Scientist: What surface does this binder cover?

Colleague: Mainly one face of a helix near the C-terminus of a Sphingobium MarR family winged helix-turn-helix regulator, plus a patch on an earlier helix. The structures are models, and every effect on binding is an estimate untested by experiment.

Scientist: Here is the target: MSEAAVERTEQLKERGFQLAGLEHTFGFLLHAAWRDASTTFNKFFAGTDVTPSAYSVLLLIHSNPGCAPGDLSEIMGITSNNMTRLLDDLVKRGFVAREVSEADRRVRLLRMTAAGTDFLAELRRCHDAYEAHFDARIGQERVAQLCELLRRFG

And the starting 91-residue minibinder: GKKEKRELLRLYREVKKKLEKGEEVSEEDKENLKRFFEYFAKNFEKYPEVREAAKAYAKLDLKNYKESLLLAIVDSFDETMAPYIEEIEEE

Backbone model:
Amino acid sequence: MSEAAVERTEQLKERGFQLAGLEHTFGFLLHAAWRDASTTFNKFFAGTDVTPSAYSVLLLIHSNPGCAPGDLSEIMGITSNNMTRLLDDLVKRGFVAREVSEADRRVRLLRMTAAGTDFLAELRRCHDAYEAHFDARIGQERVAQLCELLRRFG
Amino acid sequence: GKKEKRELLRLYREVKKKLEKGEEVSEEDKENLKRFFEYFAKNFEKYPEVREAAKAYAKLDLKNYKESLLLAIVDSFDETMAPYIEEIEEE
């Protein structure tokens, strides 16, 4: 139920607040879009207690059974400590299991549980609707074009 | 035609009211949402933003969607429809 920062900005502009052209700059717009996407994610994933990072991790484990946490950290660009906390939560919730690596017993390999697989199916429905929201806002072709341009960053 | 639009809009609003009250929706209710989105996706050339939004949601298989997700979809579509709702109703 919280309002987007863009909506609050429009209200301030209506009262005469000066934005000094900031609202047309790339960085301002990118940050605003990220905040909107984050709010939208929480709306469509309501009740799941899943962050975008947690959803991404579940997808990667599902597609790569037996993957190592270090591989996930590298792909996602998050620290080992943050990945450990995220994985600990998924294990506690019963969605992911850890197995000792035959090749290196210090390494714990990751697999989805049956409960995790069922949960991921629910999350994929949430994500489909979340993605459809952006198609609904600006059209599928424009979403695709924007995504292509965004891949040039990072 | 005009009669079909009015009936689908009425059914859509009935489903929306159930969702806002936290009530369960039937399989028929989900089918009515699907029919509503399909109708707007196909028939509303005058309102291309609404048509594009309806097209995006018409692709979803709502069969196994929980009520909270259906409500998020309806809220999203209503945001798109809101600027045009008086014109849509009057036709």
């Amino acid at each position: 139920m919280s309002e987007a920062a863009v909506e609050r900005t429009e209200q301030l502009k209506e009262r005469g607040f000066q934005l000094a052209g900031l609202e047309h700059t790339f960085g301002f717009l990118l940050h605003a879009a990220w905040r909107d996407a984050s709010t939208t994610f929480n709306k469509f994933f309501a009740g799941t207690d899943v962050t975008p990072s947690a959803y991404s991790v579940l997808l990667l484990i599902h597609s790569n059974p037996g993957c190592a946490p270090g591989d996930l950290s590298e792909i996602m660009g998050i620290t080992s400590n943050n990945m450990t906390r995220l994985l600990d939560d998924l294990v506690k919730r019963g969605f992911v299991a850890r197995e000792v690596s035959e090749a290196d017993r210090r390494v714990r390999l990751l697999r989805m549980t049956a409960a995790g697989t069922d949960f991921l199916a629910e999350l994929r429905r949430c994500h489909d609707a979340y993605e459809a929201h952006f198609d609904a806002r600006i059209g599928q072709e424009r979403v695709a074009q924007l995504c292509e341009l965004l891949r040039r960053f990072g | 035609g005009k009669k079909e639009k009015r009936e689908l809009l009425r059914l859509y609003r009935e489903v929306k009211k159930k969702l806002e009250k936290g009530e369960e929706v039937s399989e028929e209710d989900k089918e009515n949402l699907k029919r509503f989105f399909e109708y707007f996706a196909k028939n509303f050339e005058k309102y291309p933003e609404v048509r594009e939004a309806a097209k995006a949601y018409a692709k979803l298989d709502l069969k196994n969607y929980k009520e909270s997700l259906l409500l998020a979809i309806v809220d999203s579509f209503d945001e798109t429809m809101a600027p045009y709702i008086e014109e849509i109703e009057e036709e």

How do they meet?

Colleague: The binder's third and fourth helices and their connecting loop lie along target residues Glu122 to Gln140 and reach Lys43 and Phe44. Each mutant is compared with the template, the best binder so far.

Scientist: Assess whether p.Arg51Leu with p.Thr80Val damages binding.

Colleague: It doesn't; predicted binding improves, and this becomes the template. Position 51, in the third helix, makes no lasting target contact with either side chain. In the fourth helix, Val80 grazes target Ala136, which threonine did not, while binder Glu79 ends up near the like-charged target Glu3. The nonpolar touch may help, but neither mutation is isolated.

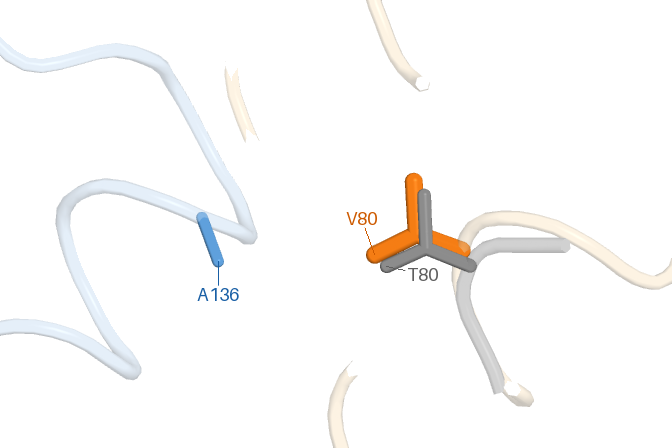
Position 80 with p.Thr80Val near target Ala136, showing the old side chain in gray, the new in orange and target residues in blue. Only one of the repeated predictions is pictured each time, with dashes for its possible hydrogen bonds; the text follows the consensus of the predictions, so the two can differ.

Scientist: Does p.Lys59Tyr with p.Ala72Ile sacrifice binding strength?

Colleague: Yes, a great deal of predicted strength. Lys59, in the third helix, hydrogen-bonds to target Gln140, whereas tyrosine finds no steady partner. Ile72, in the fourth, meets target Lys43 and Phe44 just as alanine does, and binder Asn64 stops resting against target Arg125. Either the lost bond or the added bulk could be responsible.

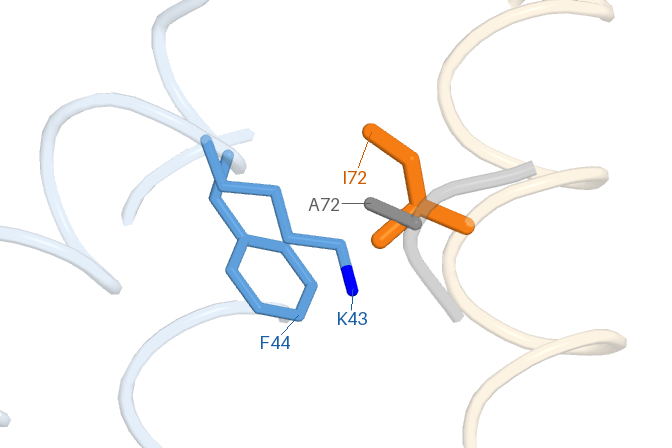
The p.Ala72Ile site with target Lys43 and Phe44.

Scientist: If p.Glu52Arg and p.Ile73Glu were the only differences from the template, would binding remain the same?

Colleague: No, it is predicted to fall sharply, with no reliable placement of the binder. In the template, Glu52 of the third helix skims target Gly139 and Gln140, and Ile73 of the fourth covers target Ala129. Burying a charge against that alanine could be costly, though the charge reversal at 52 may also matter.

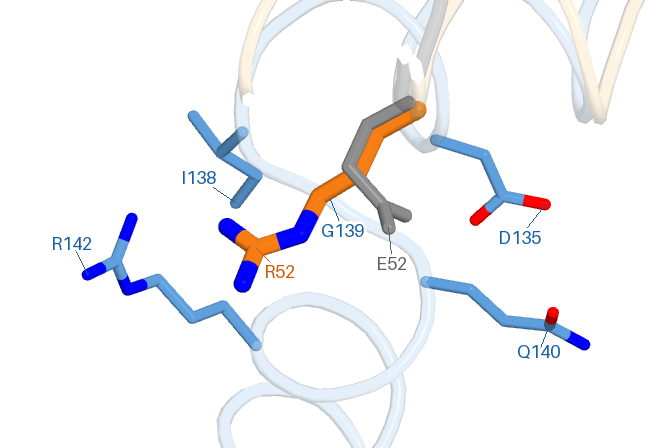
The p.Glu52Arg mutation, overlaid on the earlier pose, with target Asp135, Ile138, Gly139, Gln140 and Arg142.

Scientist: Would the mutant with p.Ala53Leu and p.Val80Ala bind less well?

Colleague: Yes, less well in the models. Leu53, in the third helix, keeps alanine's contact with target Ala136, while Ala80 loses valine's. Binder Glu52 now reaches Ala136, but Ala56 and Tyr57 leave it, and Ala56 also leaves target Asp135. Perhaps leucine props the helices apart.

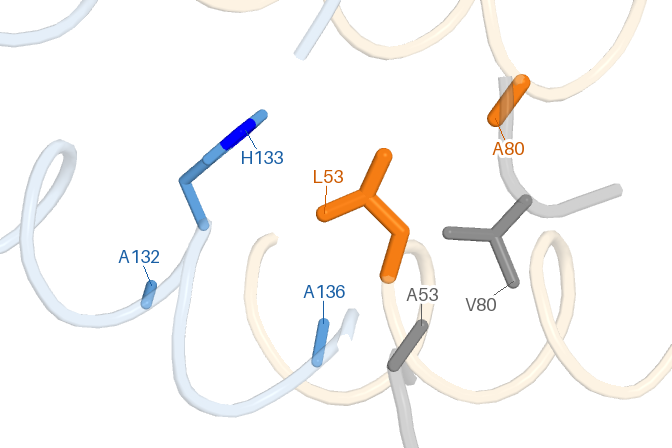
The p.Ala53Leu and p.Val80Ala sites with target Ala132, His133 and Ala136.

Scientist: Rate p.Ala53Phe with p.Ala56Met as a modification to binding.

Colleague: Harmful, by prediction. Both larger side chains reach further: Phe53 adds target His133 and Arg137, and Met56 adds Gln140. Yet binder Tyr57 loses Ala136, Leu60 loses Ala132, and Lys59 loses its hydrogen bond. The new contacts seem to come at the neighbors' expense.

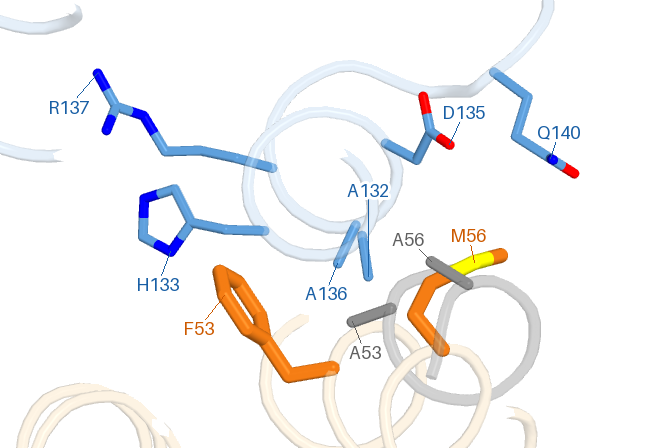
The p.Ala53Phe and p.Ala56Met sites with target Ala132, His133, Asp135, Ala136, Arg137 and Gln140.

Scientist: How would you describe the impact of p.Ile73Val?

Colleague: Negative, according to the models. Isoleucine sits firmly on target Ala129, while valine, one carbon smaller, only brushes it and Phe44. Binder Tyr57 gains target His133, but Ala56 loses Ala132, Asp135 and Ala136. Filling this space apparently helps seat the neighboring helix too.

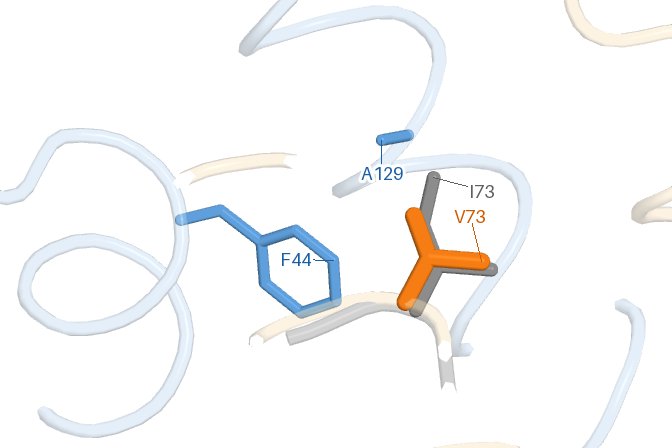
The p.Ile73Val site with target Phe44 and Ala129.

Scientist: Assess whether p.Glu79Asp damages binding.

Colleague: It doesn't; predicted binding is stable, and the template keeps glutamate. Both side chains put a negative charge near target Glu3, so shortening this fourth-helix residue seems to change little.

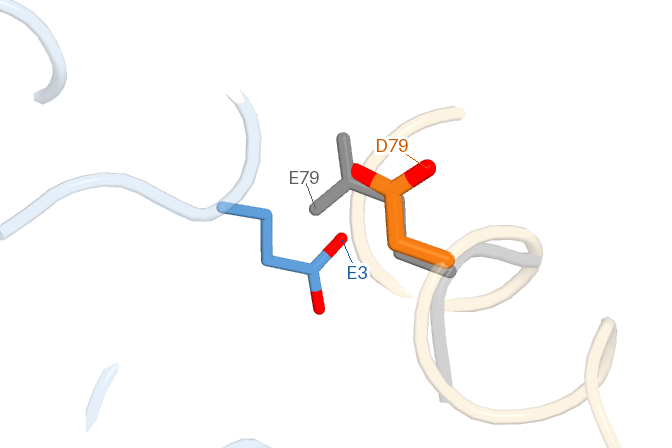
The p.Glu79Asp site with target Glu3.

Scientist: Does p.Glu49Ile with p.Glu79Arg sacrifice binding strength?

Colleague: Yes, the predicted loss is large. Arg79 replaces the like-charge pairing with a salt bridge to target Glu3, and position 49, in the third helix, grazes target Ala136 before and after. Binder Asn64 no longer leans on Arg125. These contacts don't explain so large a drop.

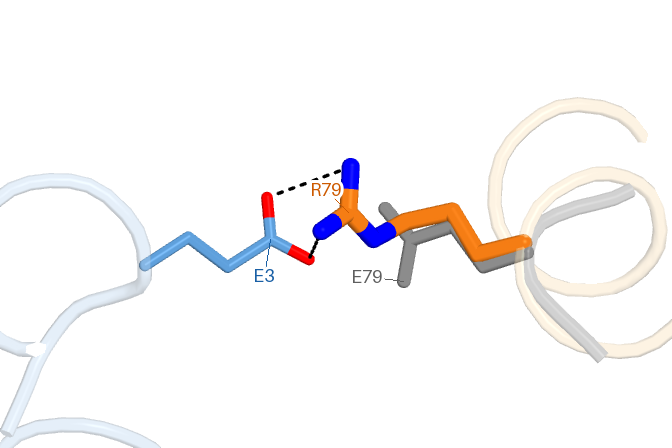
The p.Glu79Arg site with target Glu3.

Scientist: If p.Ala53Leu and p.Tyr57Phe were the only differences, would binding remain the same?

Colleague: No, it is expected to decrease. Leu53 still meets target Ala136, but position 57, in the third helix, keeps Ala132 and loses Ala136. Binder Glu52 gains Ala136, Ala56 loses Asp135 and Ala136, and Lys59's bond breaks. Much of this echoes the earlier Leu53 mutant, suggesting crowding at 53.

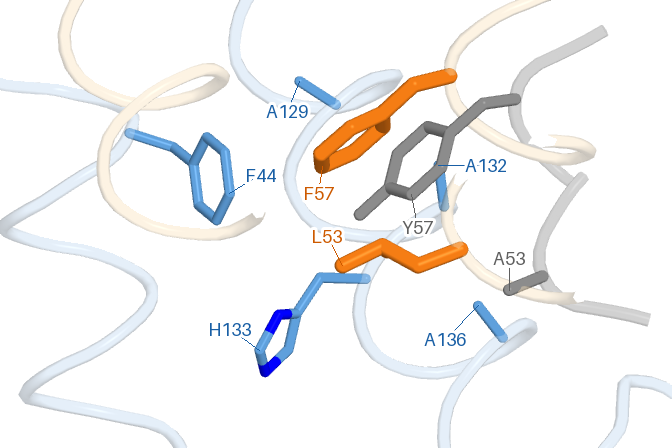
The p.Ala53Leu and p.Tyr57Phe sites with target Phe44, Ala129, Ala132, His133 and Ala136.

Scientist: Would the mutant with p.Ala53Phe and p.Ser76Tyr bind less well?

Colleague: Yes, far less well by prediction, and its position on the target is uncertain. In the template, Ala53 lies against target Ala136, and Ser76 of the fourth helix hydrogen-bonds to target His133. Aromatic rings may not fit where such small residues sit.

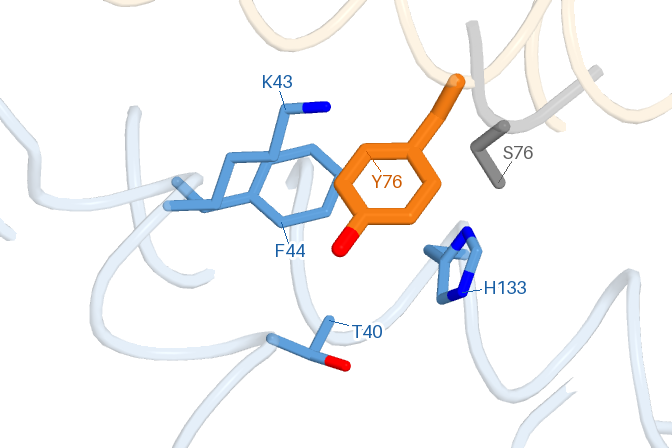
The p.Ser76Tyr site with target Thr40, Lys43, Phe44 and His133.

Scientist: Rate p.Glu52Gln as a modification to binding.

Colleague: Beneficial, the models say, and it joins the template. Where glutamate only skims target Gly139 and Gln140, glutamine hydrogen-bonds to the backbone of Ala136 and Arg137 and rests against Gly139. Its amide can donate hydrogen bonds to exposed carbonyls at a helix end, which a charged carboxylate cannot, and that probably explains the gain.

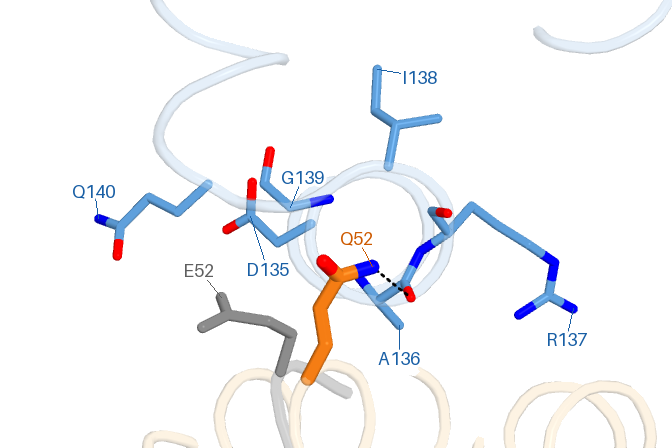
The p.Glu52Gln site with target residues Asp135 through Gln140.

Scientist: How would you describe the impact of p.Tyr57Phe with p.Leu71Lys?

Colleague: Positive, as modeled, so both enter the template. Phe57 keeps tyrosine's contacts with target Ala132 and Ala136 and adds His133. Position 71, in the fourth helix, has no steady target contact either way. Dropping the hydroxyl may let the ring settle better when Ala53 is beside it, though Lys71 could contribute indirectly.

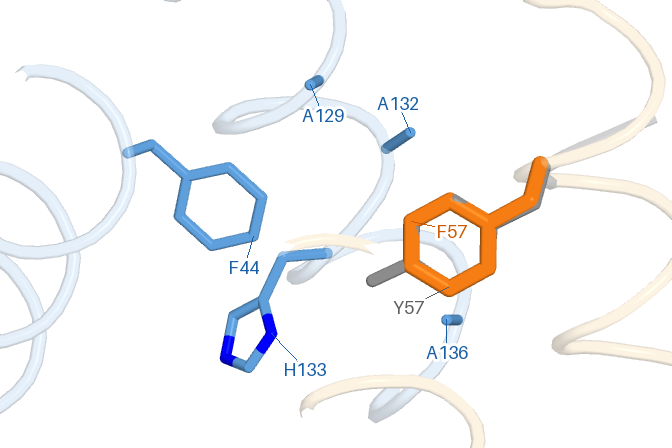
The p.Tyr57Phe site with target Phe44, Ala129, Ala132, His133 and Ala136.

Scientist: Assess whether p.Leu60Ala with p.Leu69Val damages binding.

Colleague: It does; predicted binding suffers badly. Leu60, in the loop, covers target Asp128, Ala129 and Ala132, all lost with alanine. Leu69, in the fourth helix, spans target Phe44, Arg125, Cys126 and Ala129, while valine retains only Cys126. Binder Gln52 and Tyr65 gain contacts, but Ala56, Asn64 and Lys66 lose some. The nonpolar center is probably left underfilled.

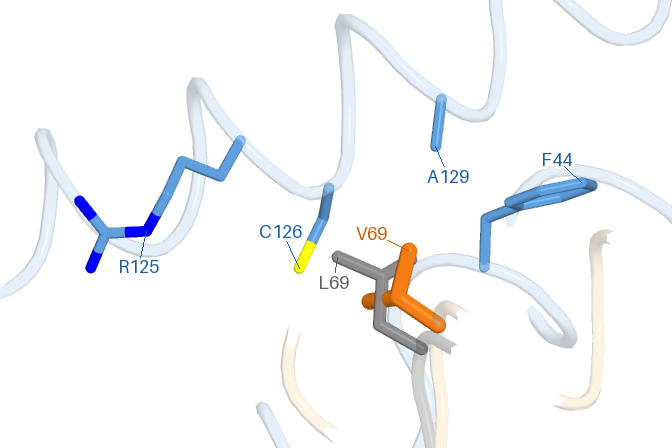
The p.Leu69Val site with target Phe44, Arg125, Cys126 and Ala129.

Scientist: Does p.Leu60Tyr with p.Leu69Phe sacrifice binding strength?

Colleague: Yes, heavily in the predictions, which yield no dependable pose. Both leucines give way to larger, flatter rings. Since shrinking the pair also fares poorly, I infer that shape matters here as well as hydrophobicity.

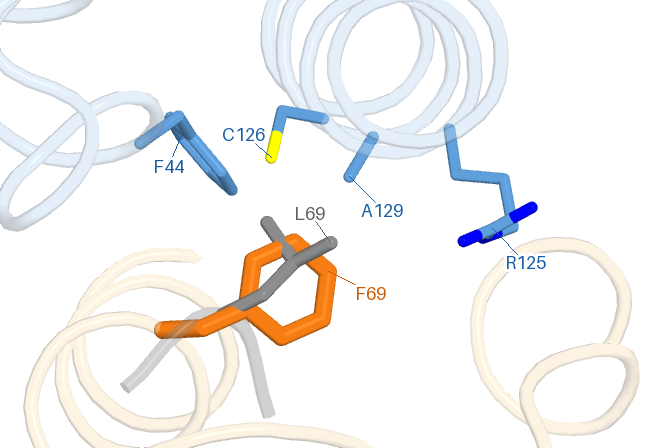
The p.Leu69Phe site with target Phe44, Arg125, Cys126 and Ala129.

Scientist: If p.Gln52Glu and p.Leu69Ile were the only differences, would binding remain the same?

Colleague: No, computed binding decreases. Glu52 gives up the backbone hydrogen bond to target Ala136, undoing an earlier gain. Ile69, branching closer to the backbone than leucine, keeps only target Phe44. Binder Tyr65 gains Ala129 and a bond to Arg125's backbone, while Lys66 loses close contact with Glu122. Both mutations may contribute.

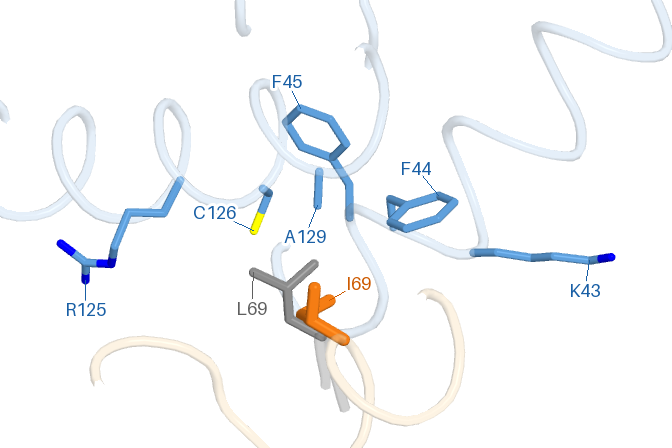
The p.Leu69Ile site with target Lys43, Phe44, Phe45, Arg125, Cys126 and Ala129.

Scientist: Which design is best overall?

Colleague: The one carrying p.Arg51Leu, p.Glu52Gln, p.Tyr57Phe, p.Leu71Lys and p.Thr80Val. It has a confidently modeled interface and is predicted to bind far better than the start: GKKEKRELLRLYREVKKKLEKGEEVSEEDKENLKRFFEYFAKNFEKYPEVLQAAKAFAKLDLKNYKESLLKAIVDSFDEVMAPYIEEIEEE

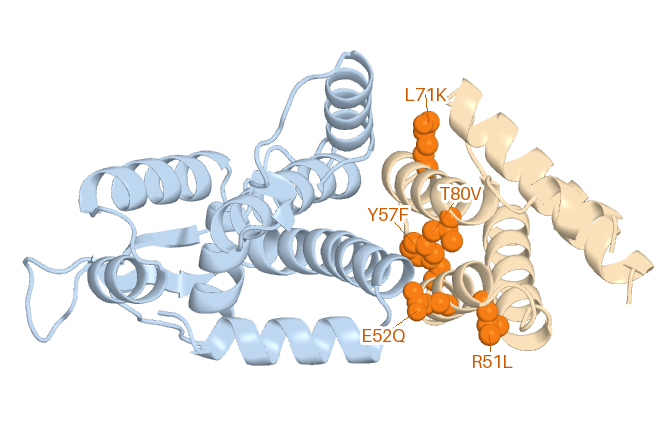
The final complex, with the target pale blue, the binder pale orange and side chains differing from the start as orange spheres.

Scientist: So what does this target want from a binder?

Colleague: The predictions favor a closely fitted nonpolar center. Binder Leu60, Leu69 and Ile73 surround target Ala129, with Leu69 also reaching Phe44. Small Ala53 and Ala56 flank the Phe57 ring against target Ala136, and Ala72 meets Phe44.

Around that center, they favor an amide at binder position 52 for the target backbone, Lys59 for Gln140, Asn64 and Tyr65 against Arg125, Lys66 for a salt bridge with Glu122, and Ser76 for His133.

They argue against shortening or charging position 73, reshaping the central leucines, restoring glutamate at 52, and adding bulk at 53, 56, 72 or 76, although most of those warnings come from paired mutations. An added contact or salt bridge alone does not ensure better predicted binding.